# Reading a Charged and Greasy Strand Surface: A Two-Helix Binder on an MpsC Domain

An aromatic ring on a strand, in the company of an arginine and a glutamate, is the most distinctive feature of this site. The target is an MpsC domain-containing protein from Spirochaetota, annotated as part of a Na+-translocating, membrane potential-generating system. The binder is a 63-residue miniprotein. Structures and outcomes alike are computed, not measured: each mutant is judged on a modelled complex and on how favorable its interface looks.

Target sequence: MKSDAAQLMRVAEEVLKYFYIRGSRSVKVSYDFGEERSFCAVSAKDILLEAKDEAYLRHVFDGPVQPEIANYYGTLVGRRRDELEMELVGTMAELEDLQNEEGLGVVLVLSRREMEYRSAHKK

Starting binder sequence: QREYRPILAKALREAFEELKRELEEAGGEGSEEIERIEEQFFADLQAILAFMRKLADSKEEEQ

Here is the predicted structure of the unmutated complex.
């Protein structure tokens, strides 16, 4: 049975891959799992995102969680695979904060409401 | 929208500024001092996440 924690960890894994593609070789992930909402932080001190990439992450995760996003992305003809995976995981978590500063690197904090999974993913 | 978001942003910014200040003060110190500074940052980050979780759990349960 899939757990709500496993879903948040999958989101964090995709962010980790994204930072790796952007040049990071030292990505850290921290989690704090709650009964109502769980949080994670993905941090890469060895990179700085370009403004367009920061804006992309804010776009992907800062929107409302929408269960029918898969329908929208059913028009996937011509889309890049890595963009598709980020957009899919972006529907599974919410952006809480993004820090991106030269010399300090990048930290993305995400959260996920646990109650949204109960109808489809019994614990 | 969520009341904890400004608190989270402020706390995370403060942790970043503390990390920056300590790394600058360490200058050319050995790797052990740098590791201690970075370990403190991640401990602060973990504490921030735990605080946000507790705040969110309290408000979500009431609604």
């Amino acid at each position: 049975m899939k757990s709500d924690a496993a879903q948040l960890m999958r989101v964090a894994e995709e962010v980790l891959k994204y930072f790796y593609i952007r040049g990071s070789r030292s990505v850290k992930v921290s989690y704090d799992f709650g009964e109502e909402r769980s949080f994670c932080a993905v941090s890469a001190k060895d990179i700085l995102l370009e403004a367009k990439d920061e804006a992309y992450l804010r776009h992907v995760f800062d929107g409302p969680v929408q269960p029918e996003i898969a329908n929208y992305y059913g028009t996937l003809v011509g889309r890049r695979r890595d963009e598709l995976e980020m957009e899919l995981v972006g529907t599974m978590a919410e952006l809480e904060d993004l820090q991106n500063e030269e010399g300090l690197g990048v930290v993305l904090v995400l959260s996920r409401r646990e109650m949204e999974y109960r109808s489809a993913h019994k614990k | 929208q969520r009341e904890y978001r400004p608190i989270l942003a402020k706390a995370l910014r403060e942790a970043f500024e503390e990390l920056k200040r300590e790394l600058e003060e360490a200058g050319g110190e050995g790797s052990e001092e740098i590791e201690r500074i970075e370990e403190q940052f991640f401990a602060d980050l973990q504490a921030i996440l735990a605080f946000m979780r507790k705040l969110a759990d309290s408000k979500e349960e009431e609604q």

The ring is the target's F39, with R37 and E96 close by. In the starting model, Y4 on the binder's helix 1 touches all three, while M52, R53 and A56 approach F39 from helix 2. Helix 1 continues along the target's E94 to V107, and helix 2 covers the strand surface from K28 to A41. Each mutant below is built on the template, the best design so far, and replaces it only if predicted to be better.

## The corner formed by R37, F39 and E96

The first mutant carries two edits on helix 1, Y to H at position 4 and L to V at position 8. Against the target, this variant is predicted to perform worse than the template, which stays. In the template, Y4 lies against the target's R37, F39 and E96 and hydrogen-bonds to E96, while L8 rests on E96. The mutant's pose is not settled, so its new contacts are unknown. Both replacements are smaller, which may leave this corner less well covered, but the pair cannot be divided.

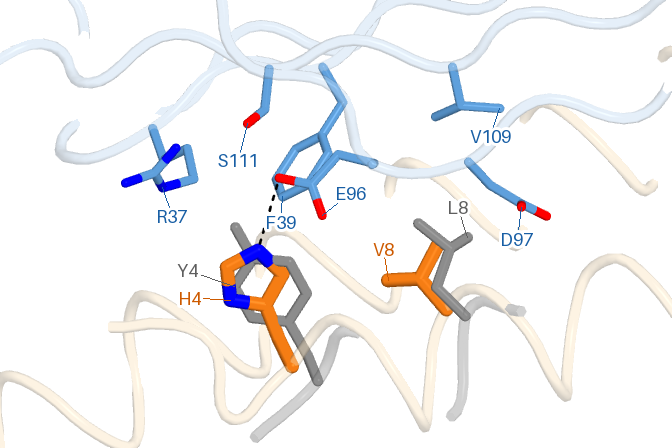
Y to H at position 4 and L to V at position 8, with the old side chains gray, the new ones orange and target residues including R37, F39 and E96 blue. Only one of the repeated predictions is pictured each time, with dashes for its possible hydrogen bonds; the description keeps to bonds found in a majority of the models.

Near the end of helix 2, the next mutant pairs D to R at position 57 with E to M at position 61. The binder bearing these edits is predicted to perform like the template, so nothing is carried forward. D57's side chain hydrogen-bonds to the backbone of the target's E35 and E36; E61 has no steady partner. With no reliable pose for the mutant, the contacts do not show how the loss of D57 is absorbed.

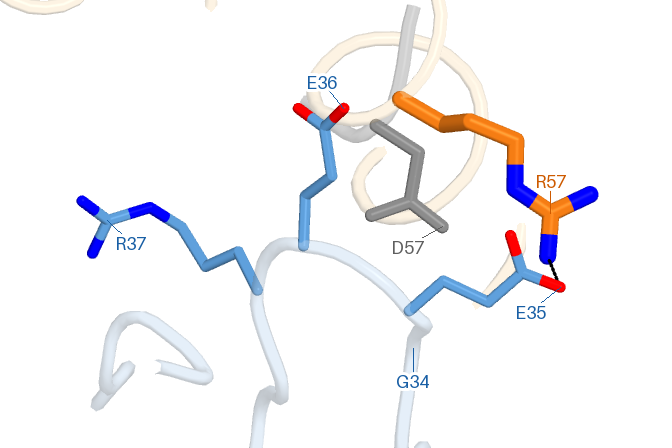
D to R at position 57, near the target's G34, E35, E36 and R37.

A single edit follows, Y to W at position 4. For this mutant, the model expects binding to rise by a large margin, and it becomes the template. W4 keeps every partner that Y4 had: it lies against the target's R37, F39 and E96 and still hydrogen-bonds to E96. The likely gain is tryptophan's larger aromatic surface, offered to the same neighbors.

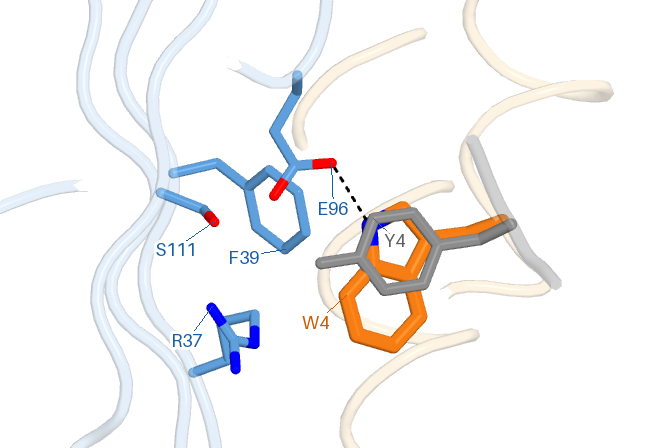
Y to W at position 4, beside the target's R37, F39, E96 and S111.

## The strand surface from D32 to K45

One mutant changes both helices, with L to F at position 8 and L to V at position 49. Introducing these edits into the binder is predicted to lower its affinity for the target greatly, and the template stands. L8 now reaches the target's E96, D97 and V109, and L49 sits over S30, C40 and A41. One side chain grows and the other shrinks, so either could spoil the fit. The uncertain pose does not say which.

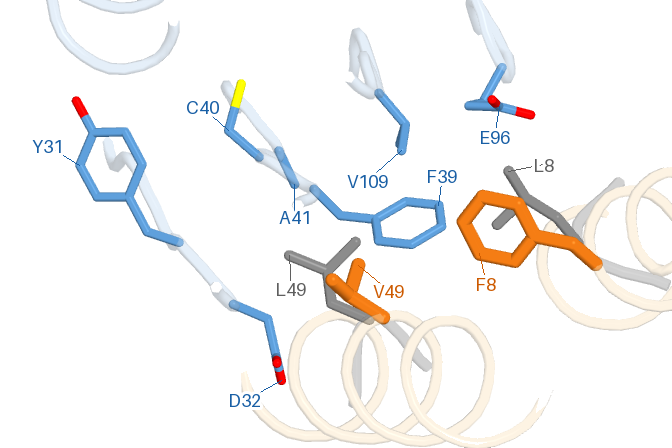
L to F at position 8 and L to V at position 49, with target residues including C40, A41, E96 and V109.

Another mutant combines R to W at position 53 with E to L at position 60, both on helix 2. Against the template, these edits are predicted to leave the binder a much poorer one, and they are dropped. R53 forms a salt bridge with the target's D32 and lies along F33 and G34. E60 pairs with R118, although it also sits near the like-charged E36. Both edits remove a charge that has an opposite partner, a plausible cause, though the mutant's own contacts are not resolved.

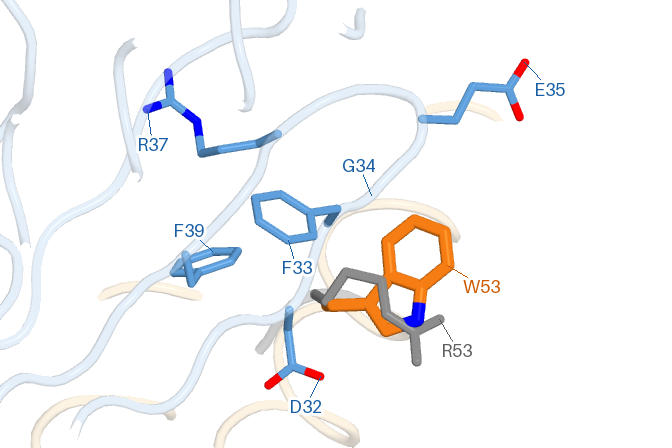
R to W at position 53, near target residues including D32, F33, G34 and F39.

Lysine then enters helix 2 twice, E to K at position 38 and M to K at position 52. The predicted affinity conferred by these edits trails that of the template by a wide margin, so the template is unchanged. E38 rests against the target's K45, and M52 against F39. The first edit sets like charge facing K45 and the second takes a greasy side chain from an aromatic ring. Either could plausibly hurt, and the pose is too unsure to separate them.

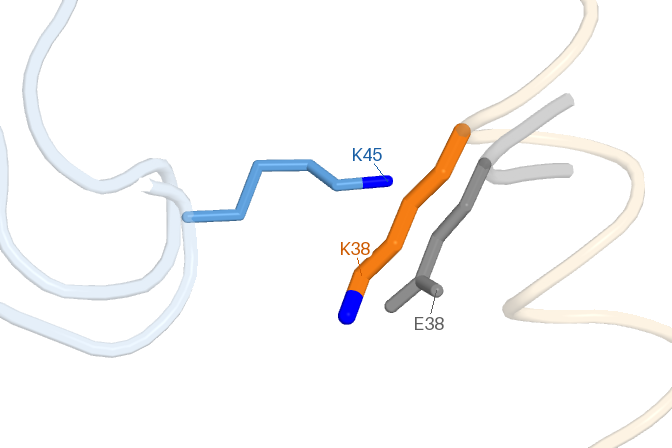
E to K at position 38, facing the target's K45.

The next mutant joins L to I at position 49 with D to R at position 57. Against the target, this variant is predicted to perform far worse than the template, which is kept. L49 covers the target's S30, C40 and A41, and D57's side chain holds the backbone of E36. Isoleucine is as greasy as leucine but differently shaped, so fit may matter here. Without a dependable pose, and with two edits present, that remains a suggestion.

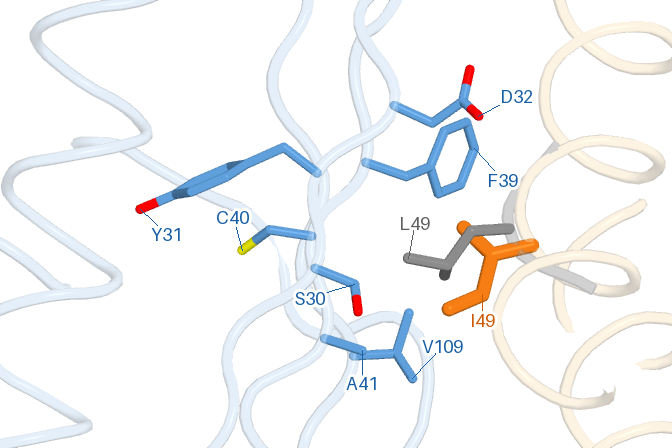
L to I at position 49, the variant laid onto the earlier design's pose, with target residues including S30, Y31, C40 and A41.

## K28, S43 and the acidic E94

Helix 2 now receives F to Q at position 42 and D to A at position 57. The binder bearing both edits is predicted to outperform the template, and it takes over that role. F42 lies against the target's K28; Q42 keeps that contact and adds a hydrogen bond to S43. A57 gives up the bond to E36's backbone and only grazes that residue. Elsewhere, L49 gains Y31 while W4 loses F39. A polar side chain plausibly suits the K28 and S43 neighborhood better than a ring does, but the gain belongs to the pair.

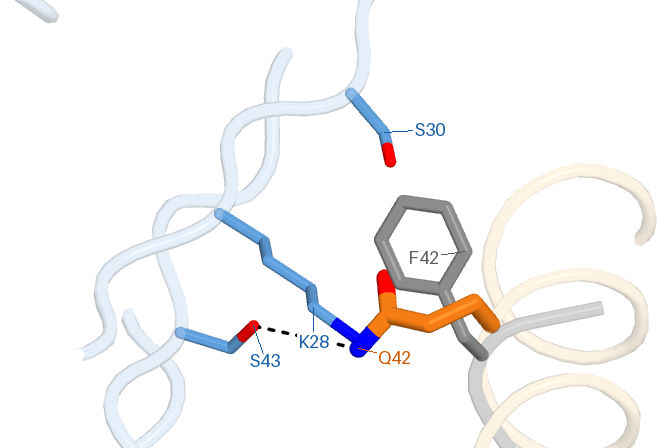
F to Q at position 42, beside the target's K28, S30 and S43.

At the start of the chain, a mutant reverses a charge, R to E at position 2. For this edit, the model expects binding to fall sharply, and the template remains. R2 forms a salt bridge with the target's E94, despite lying near the like-charged R37. E2 has no steady target contact, and W4 loses its hydrogen bond to E96 even as it regains F39. The simplest inference is that a negative charge is unwelcome beside E94.

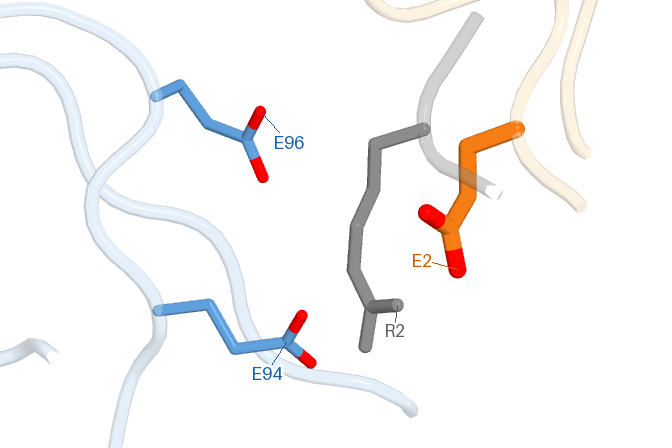
R to E at position 2, near the target's E94 and E96.

## The close approach of helix 2 to F39 and E36

A single edit enlarges a small side chain, A to Q at position 56. Introducing it into the binder is predicted to lower affinity for the target greatly, so alanine stays. A56 rests directly against the target's F39. Glutamine is longer and polar, and probably sits poorly where a small greasy group meets an aromatic ring. The mutant's pose is not reliable enough to show where Q56 goes.

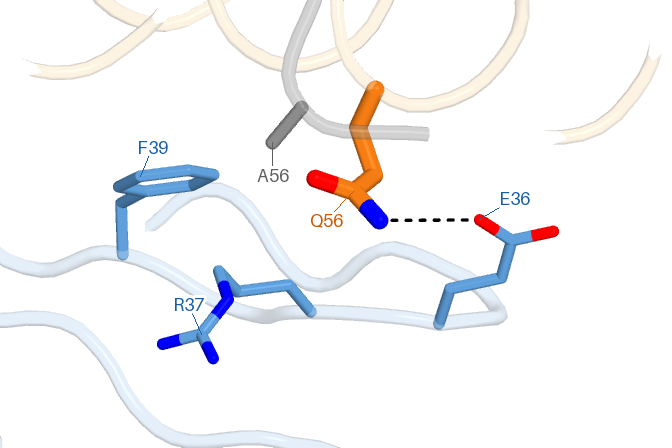
A to Q at position 56, near the target's E36, R37 and F39.

Helix 1 and the loop before it change together in the next mutant, R to Q at position 2 and L to I at position 8. Against the template, these edits are predicted to leave a much poorer binder, and neither is kept. Q2 loses the salt bridge to the target's E94 and finds no steady replacement. I8 leaves E96, D97 and V109 for F39, while W4 drops its hydrogen bond to E96. Losing the charge at position 2 is a likely contributor, but the share due to position 8 is unclear.

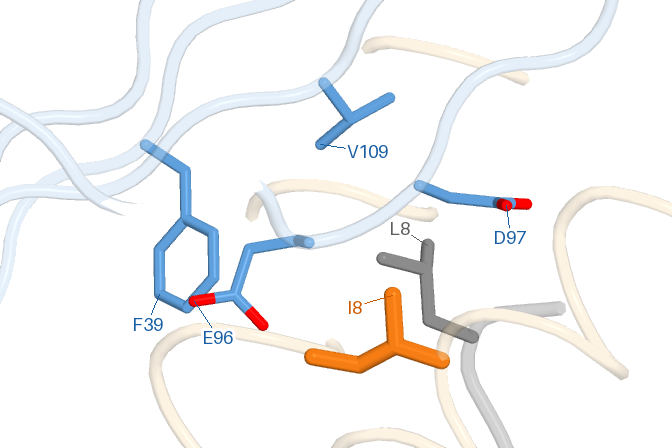
L to I at position 8, with the target's F39, E96, D97 and V109.

Near the end of helix 2, one mutant makes a lone charge reversal, E to R at position 60. The predicted affinity conferred by this edit trails that of the template by a wide margin, and glutamate stays. E60 forms salt bridges with the target's R37 and R113, although E36 is also near. R60 keeps no steady target contact. Positive charge close to those arginines is the probable fault.

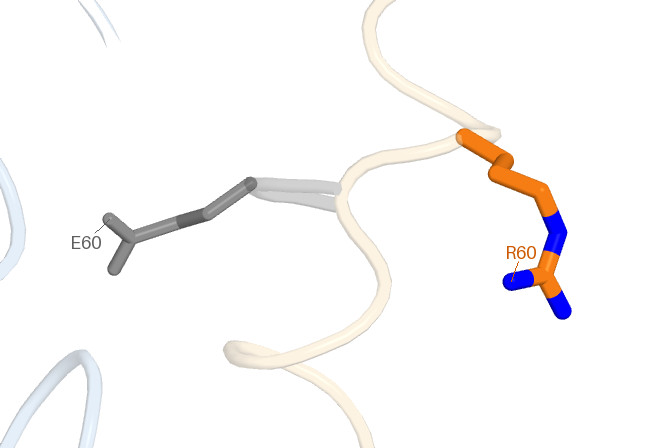
E to R at position 60, with the old binder laid onto the new pose and no target residue close enough to be drawn.

## The patch from Q99 to V107

In the middle of helix 1, a mutant carries F to Y at position 16 and E to R at position 22. Against the target, this variant is predicted to perform better than the template, and it becomes the new one. F16 lies against the target's Q99, L104 and V107. Y16 keeps all of these, reaches E101, and hydrogen-bonds through its side chain to the backbone of G105. L12 lets go of V107. Tyrosine's added polar group is a reasonable explanation, although R22, which like E22 has no steady contact, could still contribute.

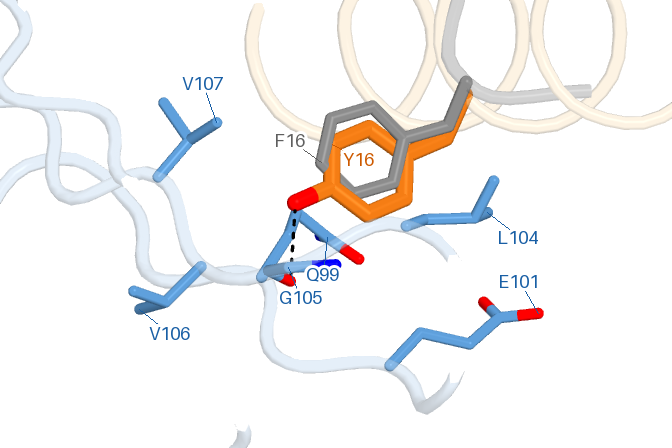
F to Y at position 16, among target residues including Q99, E101, L104 and G105.

Two smaller changes come next, L to T at position 19 and A to S at position 50. The binder bearing them is predicted to underperform the template, and they are left out. T19 still touches the target's L104, as L19 does, and S50 skims D32 just as A50 does. The contacts therefore say little. Threonine's smaller, more polar side chain may simply offer L104 less greasy surface.

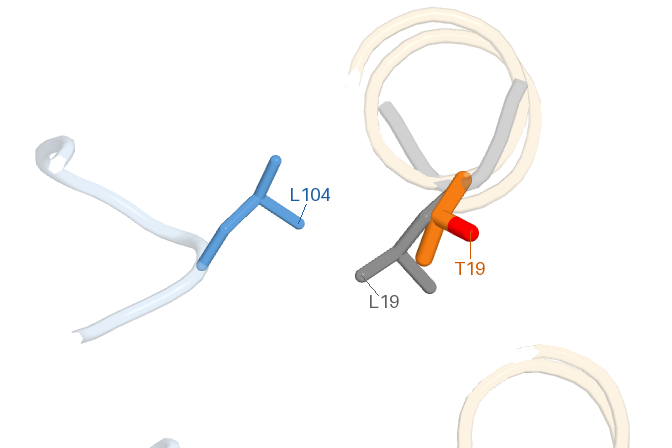
L to T at position 19, against the target's L104.

Charge is preserved in the following mutant, K to R at position 20 and E to D at position 39. For these edits, the model expects binding to hold, and the template is retained. R20 repeats what K20 does, a salt bridge with the target's E101 and contact with L104. D39 comes only faintly near K28. Equal charge at position 20 fits the even result.

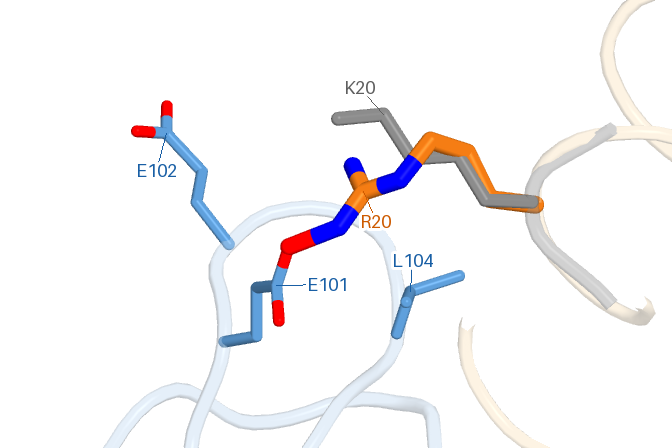
K to R at position 20, near the target's E101, E102 and L104.

The same change, K to R at position 20, then appears with E to L at position 18. Introducing this pair into the binder is predicted to keep its affinity for the target about level, and the template does not change. R20 again holds the target's E101 and touches L104. L18, like E18, has no steady contact. Y16 gains a hydrogen bond to V107's backbone, with no clear predicted benefit.

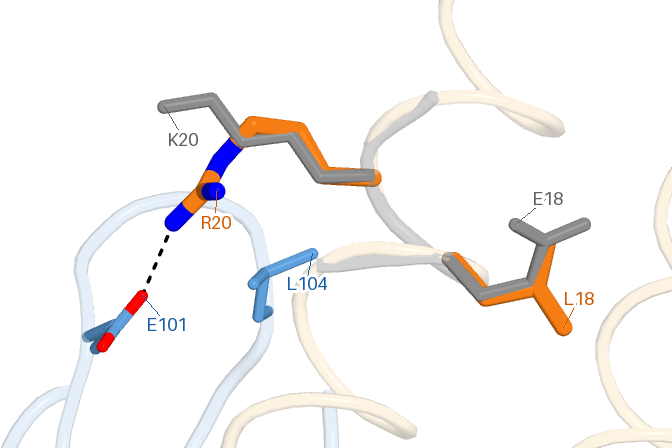
K to R at position 20 and E to L at position 18, near the target's E101 and L104.

## R37 and F39 beneath position 56

A to Q at position 56 is tested on the newer template. Against that template, the edit is predicted to leave a much poorer binder, and A56 is retained. A56 touches the target's R37 and F39; Q56 keeps only R37. Nearby, E60 loses its salt bridge with R37, and L45 loses A41. As before, a longer polar side chain appears ill suited to F39.

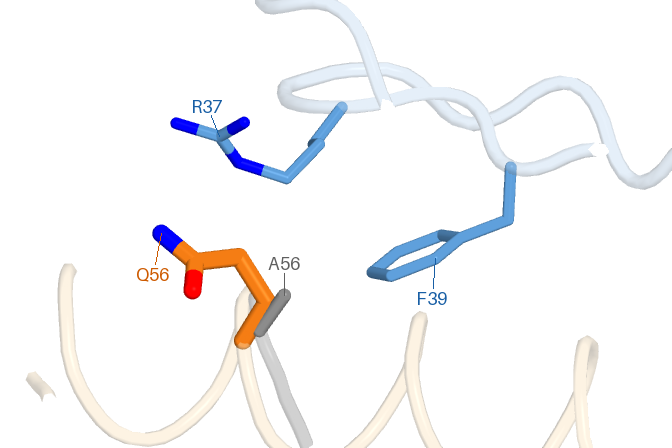
A to Q at position 56, beside the target's R37 and F39.

## The assembled interface

The best design overall is the template that gained Y16 and R22. It also carries W4, Q42 and A57, and is predicted to bind far better than the starting design.

Final binder sequence: QREWRPILAKALREAYEELKRRLEEAGGEGSEEIERIEEQFQADLQAILAFMRKLAASKEEEQ

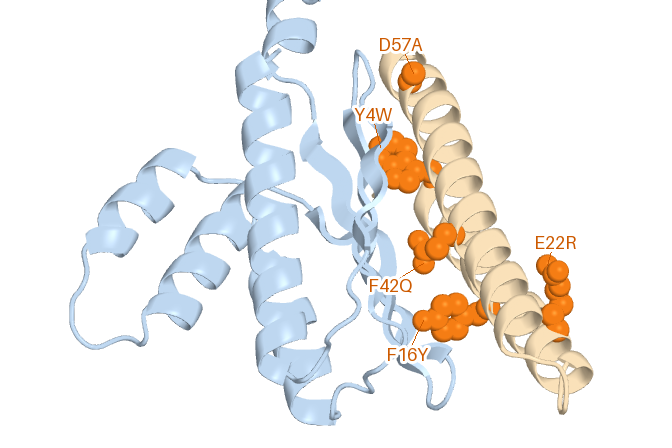
The whole final complex, with the target pale blue, the binder pale orange and the side chains that differ from the start shown as orange spheres.

## What this target wants from a binder

The predictions favor a broad aromatic side chain at position 4, where the target's R37, F39 and E96 meet. Tryptophan is the clearest gain, because it was tested alone. Beside it, position 56 should stay small: glutamine fares badly on both templates.

Charge should answer charge. The predictions favor arginine at position 2 for E94 and glutamate at position 60 for R37, and reversing either alone is costly. Arginine at 53 for D32 and glutamate at 38 for K45 follow the same logic, but their edits were tested only in company. At position 20, lysine and arginine look interchangeable opposite E101.

Leucines at 8, 19 and 49 and methionine at 52 supply greasy contact. Every replacement tried there ranks lower, always with a second edit, so keeping them is prudent rather than proven. Tyrosine at 16 and glutamine at 42 appear to add useful polar contacts without giving up their existing neighbors, though each arrived with a partner. Position 57 seems more forgiving, since alanine sits in the best design.

What to avoid, on these predictions, is like charge facing E94, R37 or K45, added bulk over F39 from position 56, and reshaping the leucines without good reason.